User: The target is an LprI family lysozyme inhibitor from Paracidovorax oryzae.

Target sequence: MPLKTSLLSALFALALAGGAQAAAATAAKAEAGTSDEVDCSREQTSTVGMRICASRDLERAEQELKATRQKLRKASDPGTRKALDALFKASDTYTDALCEAKTKSGEGGTLHGVALGMCLAGETRRQNQVLLDLLNRPEGS

Starting minibinder: QELSDRAEDVIAFASFKLRRNGFSDEEISEFISRFVEDSGGSVDFDNDDDVARFLSALEAAVA

Here is the predicted structure of the unmutated complex.
């Protein structure tokens, strides 16, 4: 079986090298979006649960902000729309810088990523509330 | 293969930053895989020197 053993060894070696990359990539995908078996309405006591719920929460906050931004742009004339697009870019830059600064002390720990995700979600919701207040102002009353 | 809590945290941190900067889940996986390949096929995400190099590559990718 030397040819089959050789091929199996080569595939096994490639699987081991790709296995380390695949494990890291699989972990990233799991943390990026899967929530099927985790109940985020309950308190999470494991780092895996905390990461899943932080990812899910951030995604929800970003979806809500995107929807609000679209509504506000649609309700605005082209000049205001240009000003809003500049505001949105500045707000995103501010959020990234703020969350970098607020979570820097956790670098090297086991909850640094969770803290980043939580900070991003919180700041995204704060921006969303500001924009909802603009969008929901009474017109011409 | 199982990763340590710290290694999983480092990958989660990178995933949050990359996704914030418009990377899809597939692009995030590709970024991590390319870093491992460029590092000679072996990276320990629980090793301080390897993590420092990874975080430097991450900062360059989102700059």
């Amino acid at each position: 079986m030397p040819l089959k053993t050789s091929l199996l060894s080569a595939l096994f070696a490639l699987a081991l090298a790709g296995g380390a990359q695949a494990a890291a990539a699989t972990a990233a995908k799991a943390e990026a979006g899967t929530s099927d078996e985790v109940d985020c309405s309950r308190e999470q006591t494991s780092t895996v649960g905390m990461r899943i719920c932080a990812s899910r929460d951030l995604e929800r906050a970003e979806q809500e902000l995107k929807a609000t931004r679209q509504k506000l742009r649609k309700a605005s004339d082209p000049g205001t729309r240009k000003a809003l697009d500049a505001l949105f870019k500045a707000s995103d830059t501010y959020t990234d810088a703020l969350c970098e600064a607020k979570t820097k002390s956790g670098e090297g720990g086991t909850l640094h990523g969770v803290a980043l995700g939580m900070c991003l979600a919180g700041e995204t919701r704060r921006q969303n509330q500001v924009l909802l207040d603009l969008l929901n102002r009474p017109e011409g009353s | 293969q199982e990763l340590s809590d710290r290694a999983e945290d480092v990958i989660a941190f990178a995933s949050f930053k990359l996704r914030r900067n418009g990377f899809s889940d597939e692009e995030i996986s590709e970024f991590i895989s390319r870093f491992v390949e460029d590092s000679g096929g072996s990276v320990d995400f629980d090793n301080d020197d390897d993590v420092a190099r990874f975080l430097s590559a991450l900062e360059a990718a989102v700059a």

All structures and binding effects discussed here are computed, not measured.

The first variant combines L3I, R19W and L55V. The binder's L3 grazes target A23 and A27, its R19 target S55 and L58, and its L55 target E107. Do these mutations compromise predicted binding relative to the starting design?

Advisor: Yes, they compromise it, and no reliable pose emerges. Such faint contacts don't explain the loss, and no single mutation can be blamed. The starting design remains the incumbent.

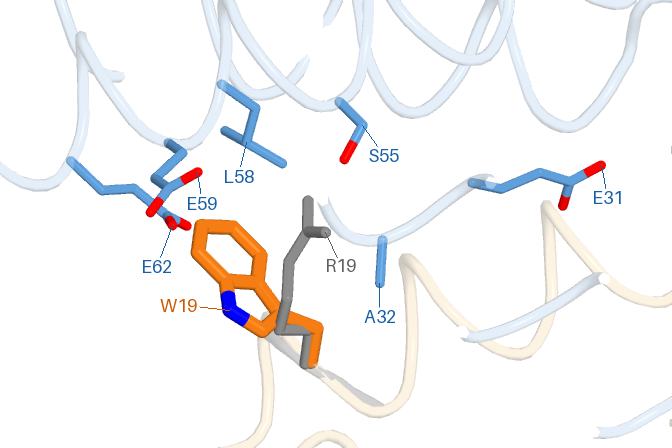
R19W overlaid on the earlier pose near target S55, L58 and E62, with the old side chain gray, the new one orange and target residues blue. These views use one predicted model apiece and draw its polar contacts as dashes; some don't hold up in repeat predictions, and the text doesn't count them.

User: Next come F13Y, R20K and D25N. F13 rests on target H112, G113 and L116. R20 forms salt bridges with target D92 and D96 and hydrogen-bonds to D92's backbone, while D25 has no steady partner. Do they undermine the incumbent's modelled binding?

Advisor: Yes, they undermine it, leaving the pose uncertain. Lysine keeps the charge but lacks arginine's reach and multiple hydrogen-bond donors. That might matter, though the three mutations aren't separated.

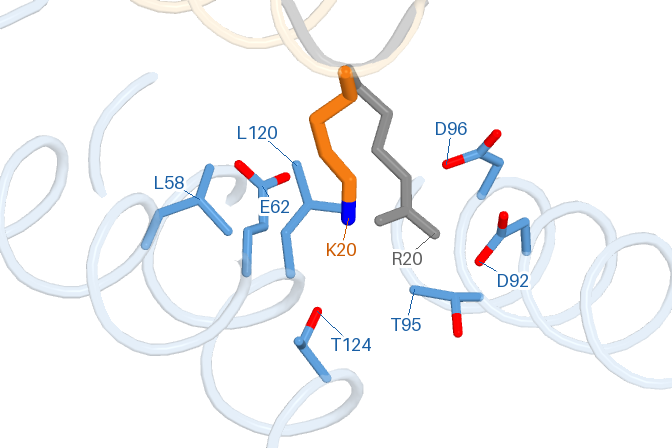
R20K overlaid on the earlier pose, with target D92, D96 and L120.

User: Would F13W alone, at that contact with target H112, G113 and L116, be expected to bind less well than the incumbent?

Advisor: Yes, weaker binding is predicted, with no dependable pose. The binder's ring lies close against the target helix at a glycine, and tryptophan's double ring may be too broad to fit.

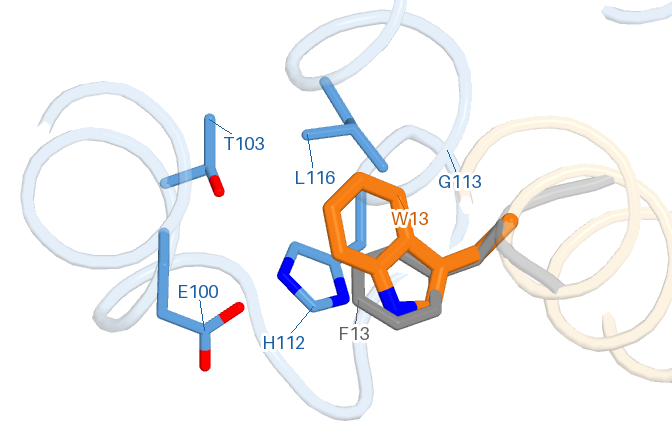
F13W overlaid on the earlier pose, with target E100, H112, G113 and L116.

User: E8, in the binder's first helix, lies against target R51 and forms a salt bridge with it. Is E8A a predicted upgrade?

Advisor: Yes, an upgrade, and the new incumbent. A8 only brushes target E31 and R51, but the pose shifts and binder D5 gains a hydrogen bond to target T47. An exposed salt bridge can be worth little, and alanine favors helices, so the trade plausibly gives a better-seated helix.

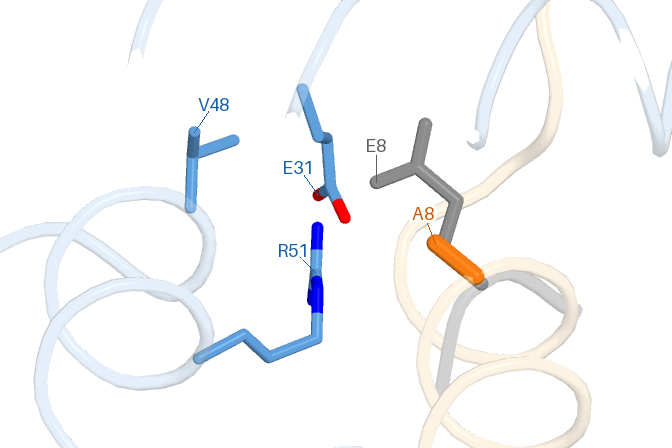
E8A beside target E31, V48 and R51.

User: What's the predicted outcome of D9A, A12G and F16Y together? D9 sits against target T110, L111 and H112 and hydrogen-bonds to the backbone of H112 and G113. A12 touches target R51, and F16 covers target A54, S55, L58, G113, L116 and G117.

Advisor: A large reduction, with no trustworthy pose. Each mutation is suspect: alanine cannot make those side-chain hydrogen bonds, glycine destabilizes helices, and tyrosine brings a hydroxyl to a mostly nonpolar patch.

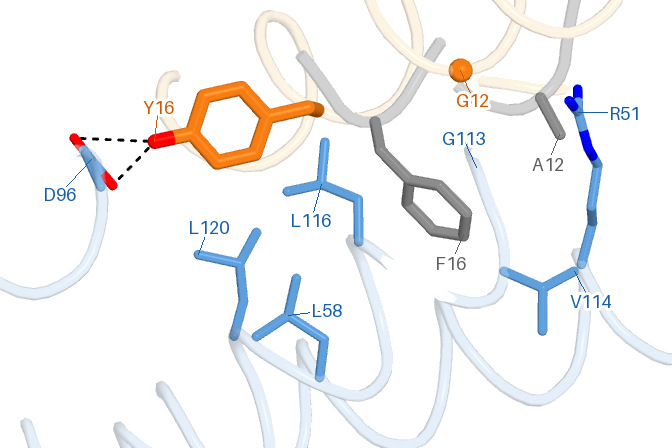
F16Y and A12G near target R51, L58, G113 and L116.

User: D9N alone changes the residue that bonds to the target backbone at H112 and G113. Does it compromise predicted binding?

Advisor: Yes, severely, and the pose becomes uncertain. Those target residues begin a helix, where backbone NH groups lack partners and a negative charge is welcome. Aspartate probably caps that helix end. Asparagine has nearly the same shape, but loses the charge and one accepting oxygen.

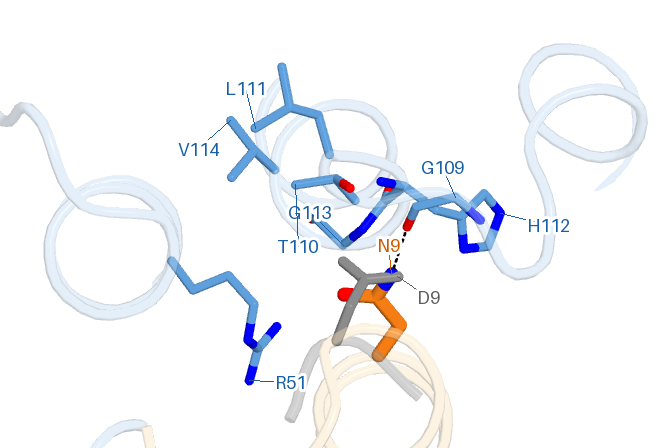
D9N beside target T110, L111, H112 and G113.

User: D9 also packs against target T110, L111 and H112. Does D9F undermine the modelled interaction?

Advisor: Yes, greatly, and no clear pose results. A phenyl ring offers more surface but cannot replace those hydrogen bonds, so it probably crowds the target's backbone while leaving it unsatisfied.

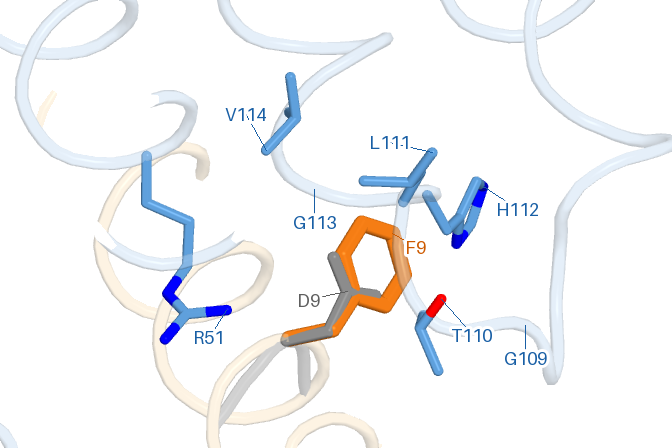
D9F overlaid on the earlier pose, with target G109 through V114.

User: Consider Q1N, F13Y and R19L. Q1 grazes target A23, F13 lies on target H112, G113 and L116, and R19 grazes target S55. Is weaker binding expected?

Advisor: No, better binding is predicted, and all three carry forward. Y13 keeps the ring's contacts and adds a hydrogen bond to target E100. N1 has no steady partner, and L19 just reaches target L58 and E62. The pose shifts, costing binder R20 its bond to the backbone of target D92. The new hydroxyl is an appealing explanation, but it isn't isolated, and F13Y also appeared in an earlier losing combination.

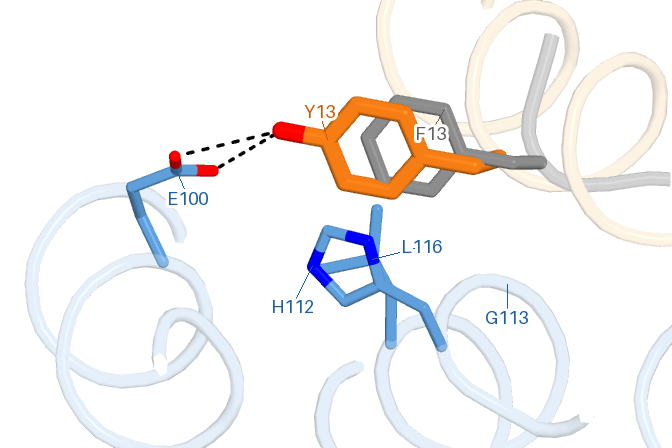
F13Y with target E100, H112, G113 and L116.

User: D5 hydrogen-bonds to target T47 and packs against T47 and T110. Is D5G a predicted upgrade?

Advisor: No, a steep downgrade, without a settled pose. Glycine removes the bonding side chain and makes the helix more flexible, either of which could loosen this end of the interface.

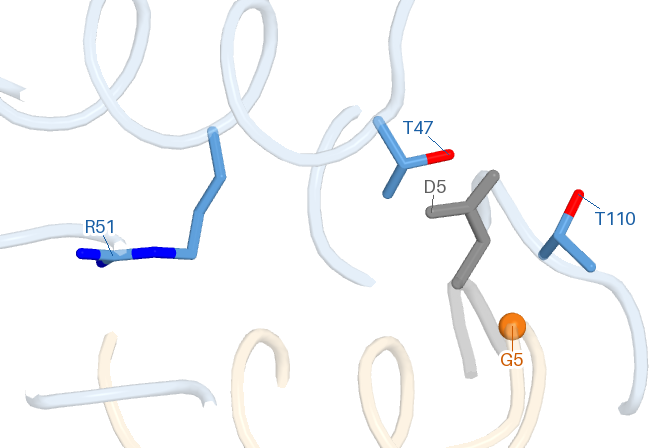
D5G near target T47, R51 and T110.

User: R20 now forms salt bridges with target E62 and D96 and touches target L120. What's the predicted outcome of R20F?

Advisor: No meaningful shift, so the incumbent stays. F20 packs against target D92, T95, D96 and L120. In the adjusted pose, binder K17 pairs with target D96, but binder D9 loses a bond to the backbone of target V114, and binder D25 nears the like-charged target E59. Packing and new pairing seem to offset the losses, so position 20 need not be positive.

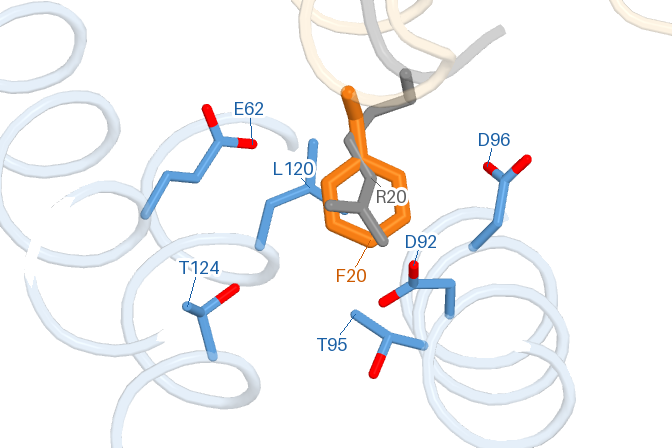
R20F among target E62, D92, T95, D96 and L120.

User: S33, in the binder's second helix, has no steady target contact in the incumbent. Does S33M compromise predicted binding?

Advisor: No, it matches the incumbent without replacing it. M33 reaches target L14 and A17, and the pose moves so that binder S15 meets target L7. Extra nonpolar contact with this N-terminal stretch of the target apparently earns little.

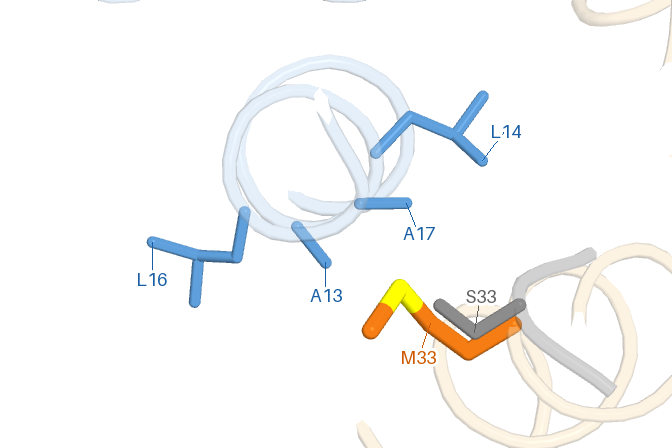
S33M near target A13, L14, L16 and A17.

User: Take D5K, R6S and D25T. D5 hydrogen-bonds to target T47, R6 bonds to the backbone of target G108, and D25 has no steady partner. Do they undermine modelled binding?

Advisor: Yes, badly, and no convincing pose remains. Lysine puts a positive charge near target R51, and serine is probably too short to reach G108. Losing D5 fits the glycine result, though the blame could be shared.

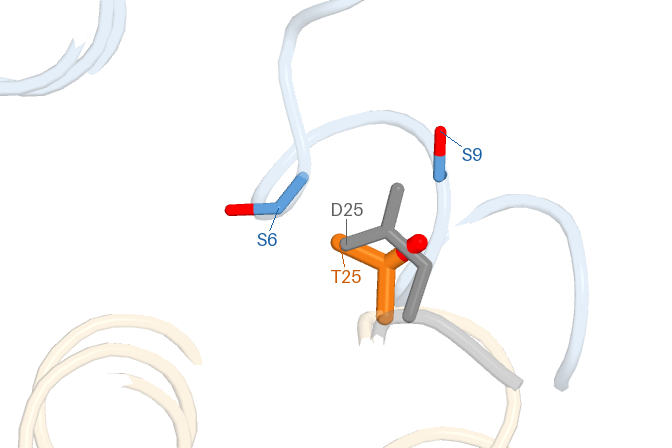
D25T overlaid on the earlier pose, with target S6 and S9.

User: A12 makes only glancing contact with target R51 and G113. Would the A12L variant be expected to bind less well?

Advisor: No, far better binding is predicted, and it becomes the incumbent. L12 packs against target R51, G113 and V114. Binder D5 also gains a salt bridge with R51, and binder A8 settles against it. Leucine likely fills space that alanine left empty, and may hold the arginine where its other partners can reach it.

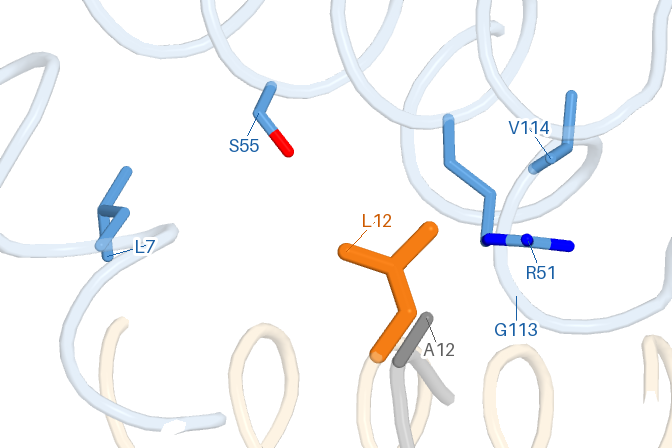
A12L among target R51, S55, G113 and V114.

User: D9 now hydrogen-bonds to the target backbone at H112, G113 and V114. Is D9E a predicted upgrade?

Advisor: No, a major downgrade, with no reliable pose. The charge survives, but an extra methylene probably carries the carboxylate past its capping position. Together with D9N, this suggests that the site needs both aspartate's charge and its length.

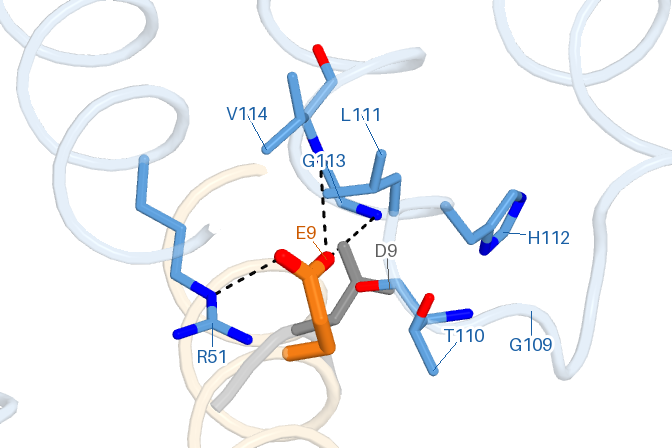
D9E beside target T110, H112, G113 and V114.

User: What's the predicted outcome of L12S, K17N and D25E? L12 packs on target R51, G113 and V114. K17 forms a salt bridge with target E100 and touches L116, and D25 now hydrogen-bonds to target S6.

Advisor: A large reduction, and the pose is uncertain. Serine would give up leucine's packing and asparagine the salt bridge. Both are plausible causes, while the effect of lengthening residue 25 can't be separated out.

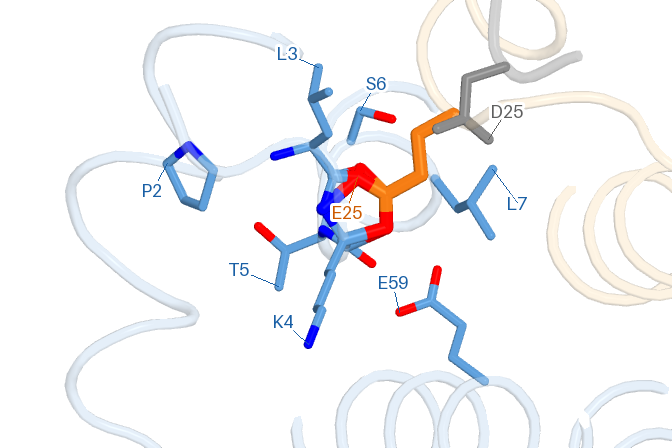
D25E near target T5, S6, L7 and E59.

User: D44 lies in a binder loop without steady target contact. Does D44P compromise predicted binding?

Advisor: Yes, it compromises it. P44 has no steady partner either, while binder F16 picks up target L7 and binder V36 picks up target L14. These contacts don't explain the decline. Proline may restrict the loop unfavorably.

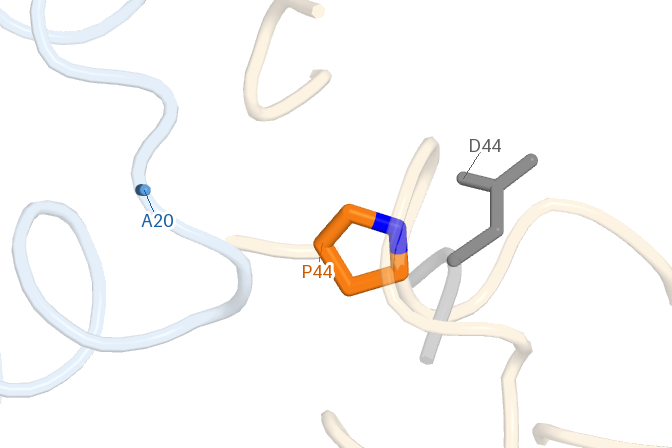
D44P with target A20.

User: K17 pairs with target E100 and leans on target L116. Does K17E undermine the modelled interaction?

Advisor: Yes, heavily, leaving no dependable pose. Reversing the charge likely turns attraction into repulsion, on a target surface made acidic by both E100 and D96.

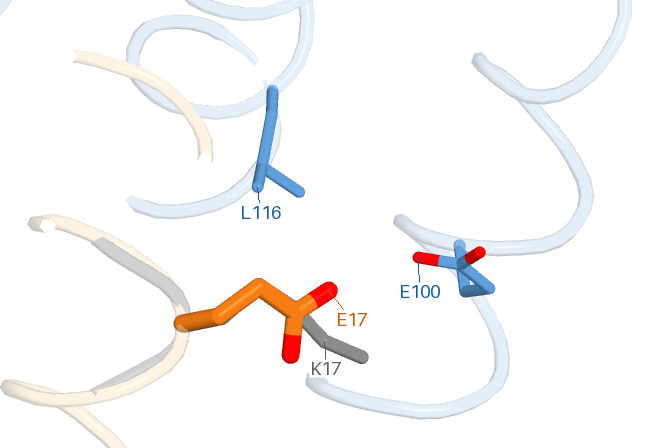
K17E overlaid on the earlier pose, with target E100 and L116.

User: Is weaker binding expected from D9V, Y13L and I32V? D9 bonds to the target backbone from H112 to V114. Y13 bonds to target E100 and lies on H112, G113 and L116, and I32 touches target L14.

Advisor: Yes, much weaker binding is predicted, with no clear pose. Given the other replacements of D9, valine there could suffice to explain it. Y13L also removes the ring and hydroxyl, but neither its cost nor that of I32V is isolated.

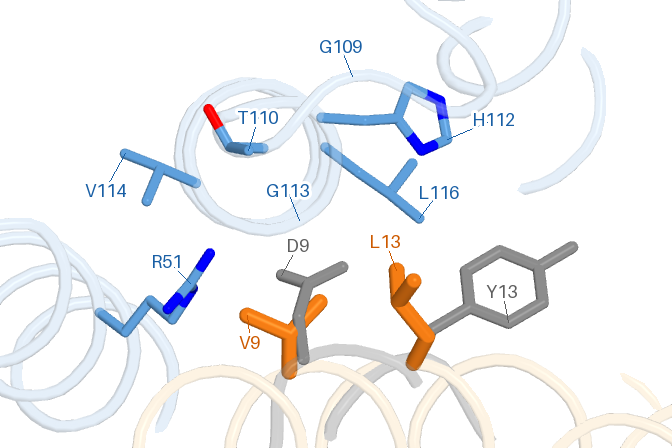
D9V and Y13L near target T110, H112, G113 and L116.

User: L12 nestles against target R51, G113 and V114. Is L12V a predicted upgrade?

Advisor: No, a large downgrade. V12 still touches target R51 and G113 but no longer packs on V114. Valine is shorter and branches next to the backbone, which suits helices less well. Being nonpolar seems insufficient without leucine's reach.

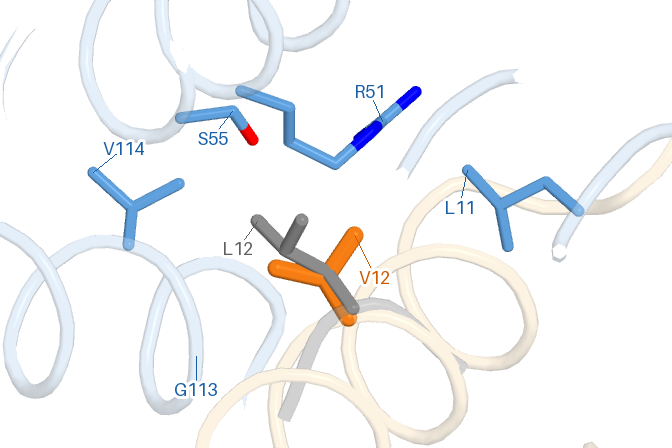
L12V among target R51, S55, G113 and V114.

User: Which design comes out best, and what does this target want from a binder?

Advisor: The best carries Q1N, E8A, A12L, F13Y and R19L. It is predicted to bind far better than the starting design, with a confidently modelled interface.

Final sequence: NELSDRAADVILYASFKLLRNGFSDEEISEFISRFVEDSGGSVDFDNDDDVARFLSALEAAVA

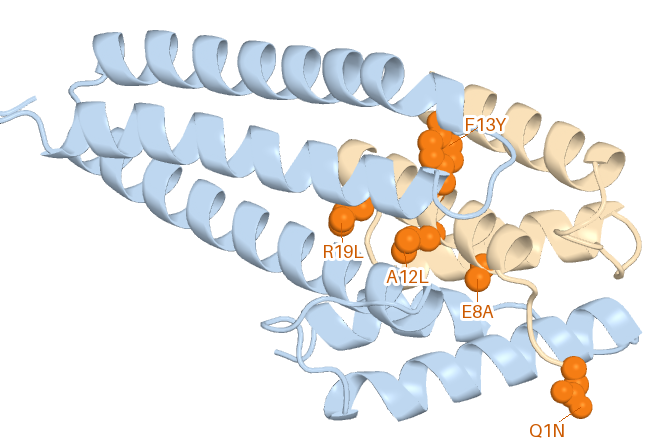
The whole final complex, with the target pale blue, the binder pale orange and side chains that differ from the start as orange spheres.

The predictions favor an interface carried by the binder's first helix. They favor aspartate at 9, bonded to the target backbone from H112 to V114, and leucine at 12, packed against target R51, G113 and V114. Around R51, they favor aspartate at 5, which also bonds to target T47, and alanine over glutamate at 8.

Further along, they favor a single aromatic ring at 13, with tyrosine able to reach target E100, and a positive side chain at 17 facing that same glutamate. F16 covers target S55, L58, G113 and G117, though it is never changed alone. Position 20 accepts arginine or phenylalanine, and extra contact from position 33 brings no predicted gain.

The predictions argue against replacing D9, even conservatively, and against glycine at 5, a shorter side chain at 12, tryptophan at 13, a negative charge at 17 and proline at 44.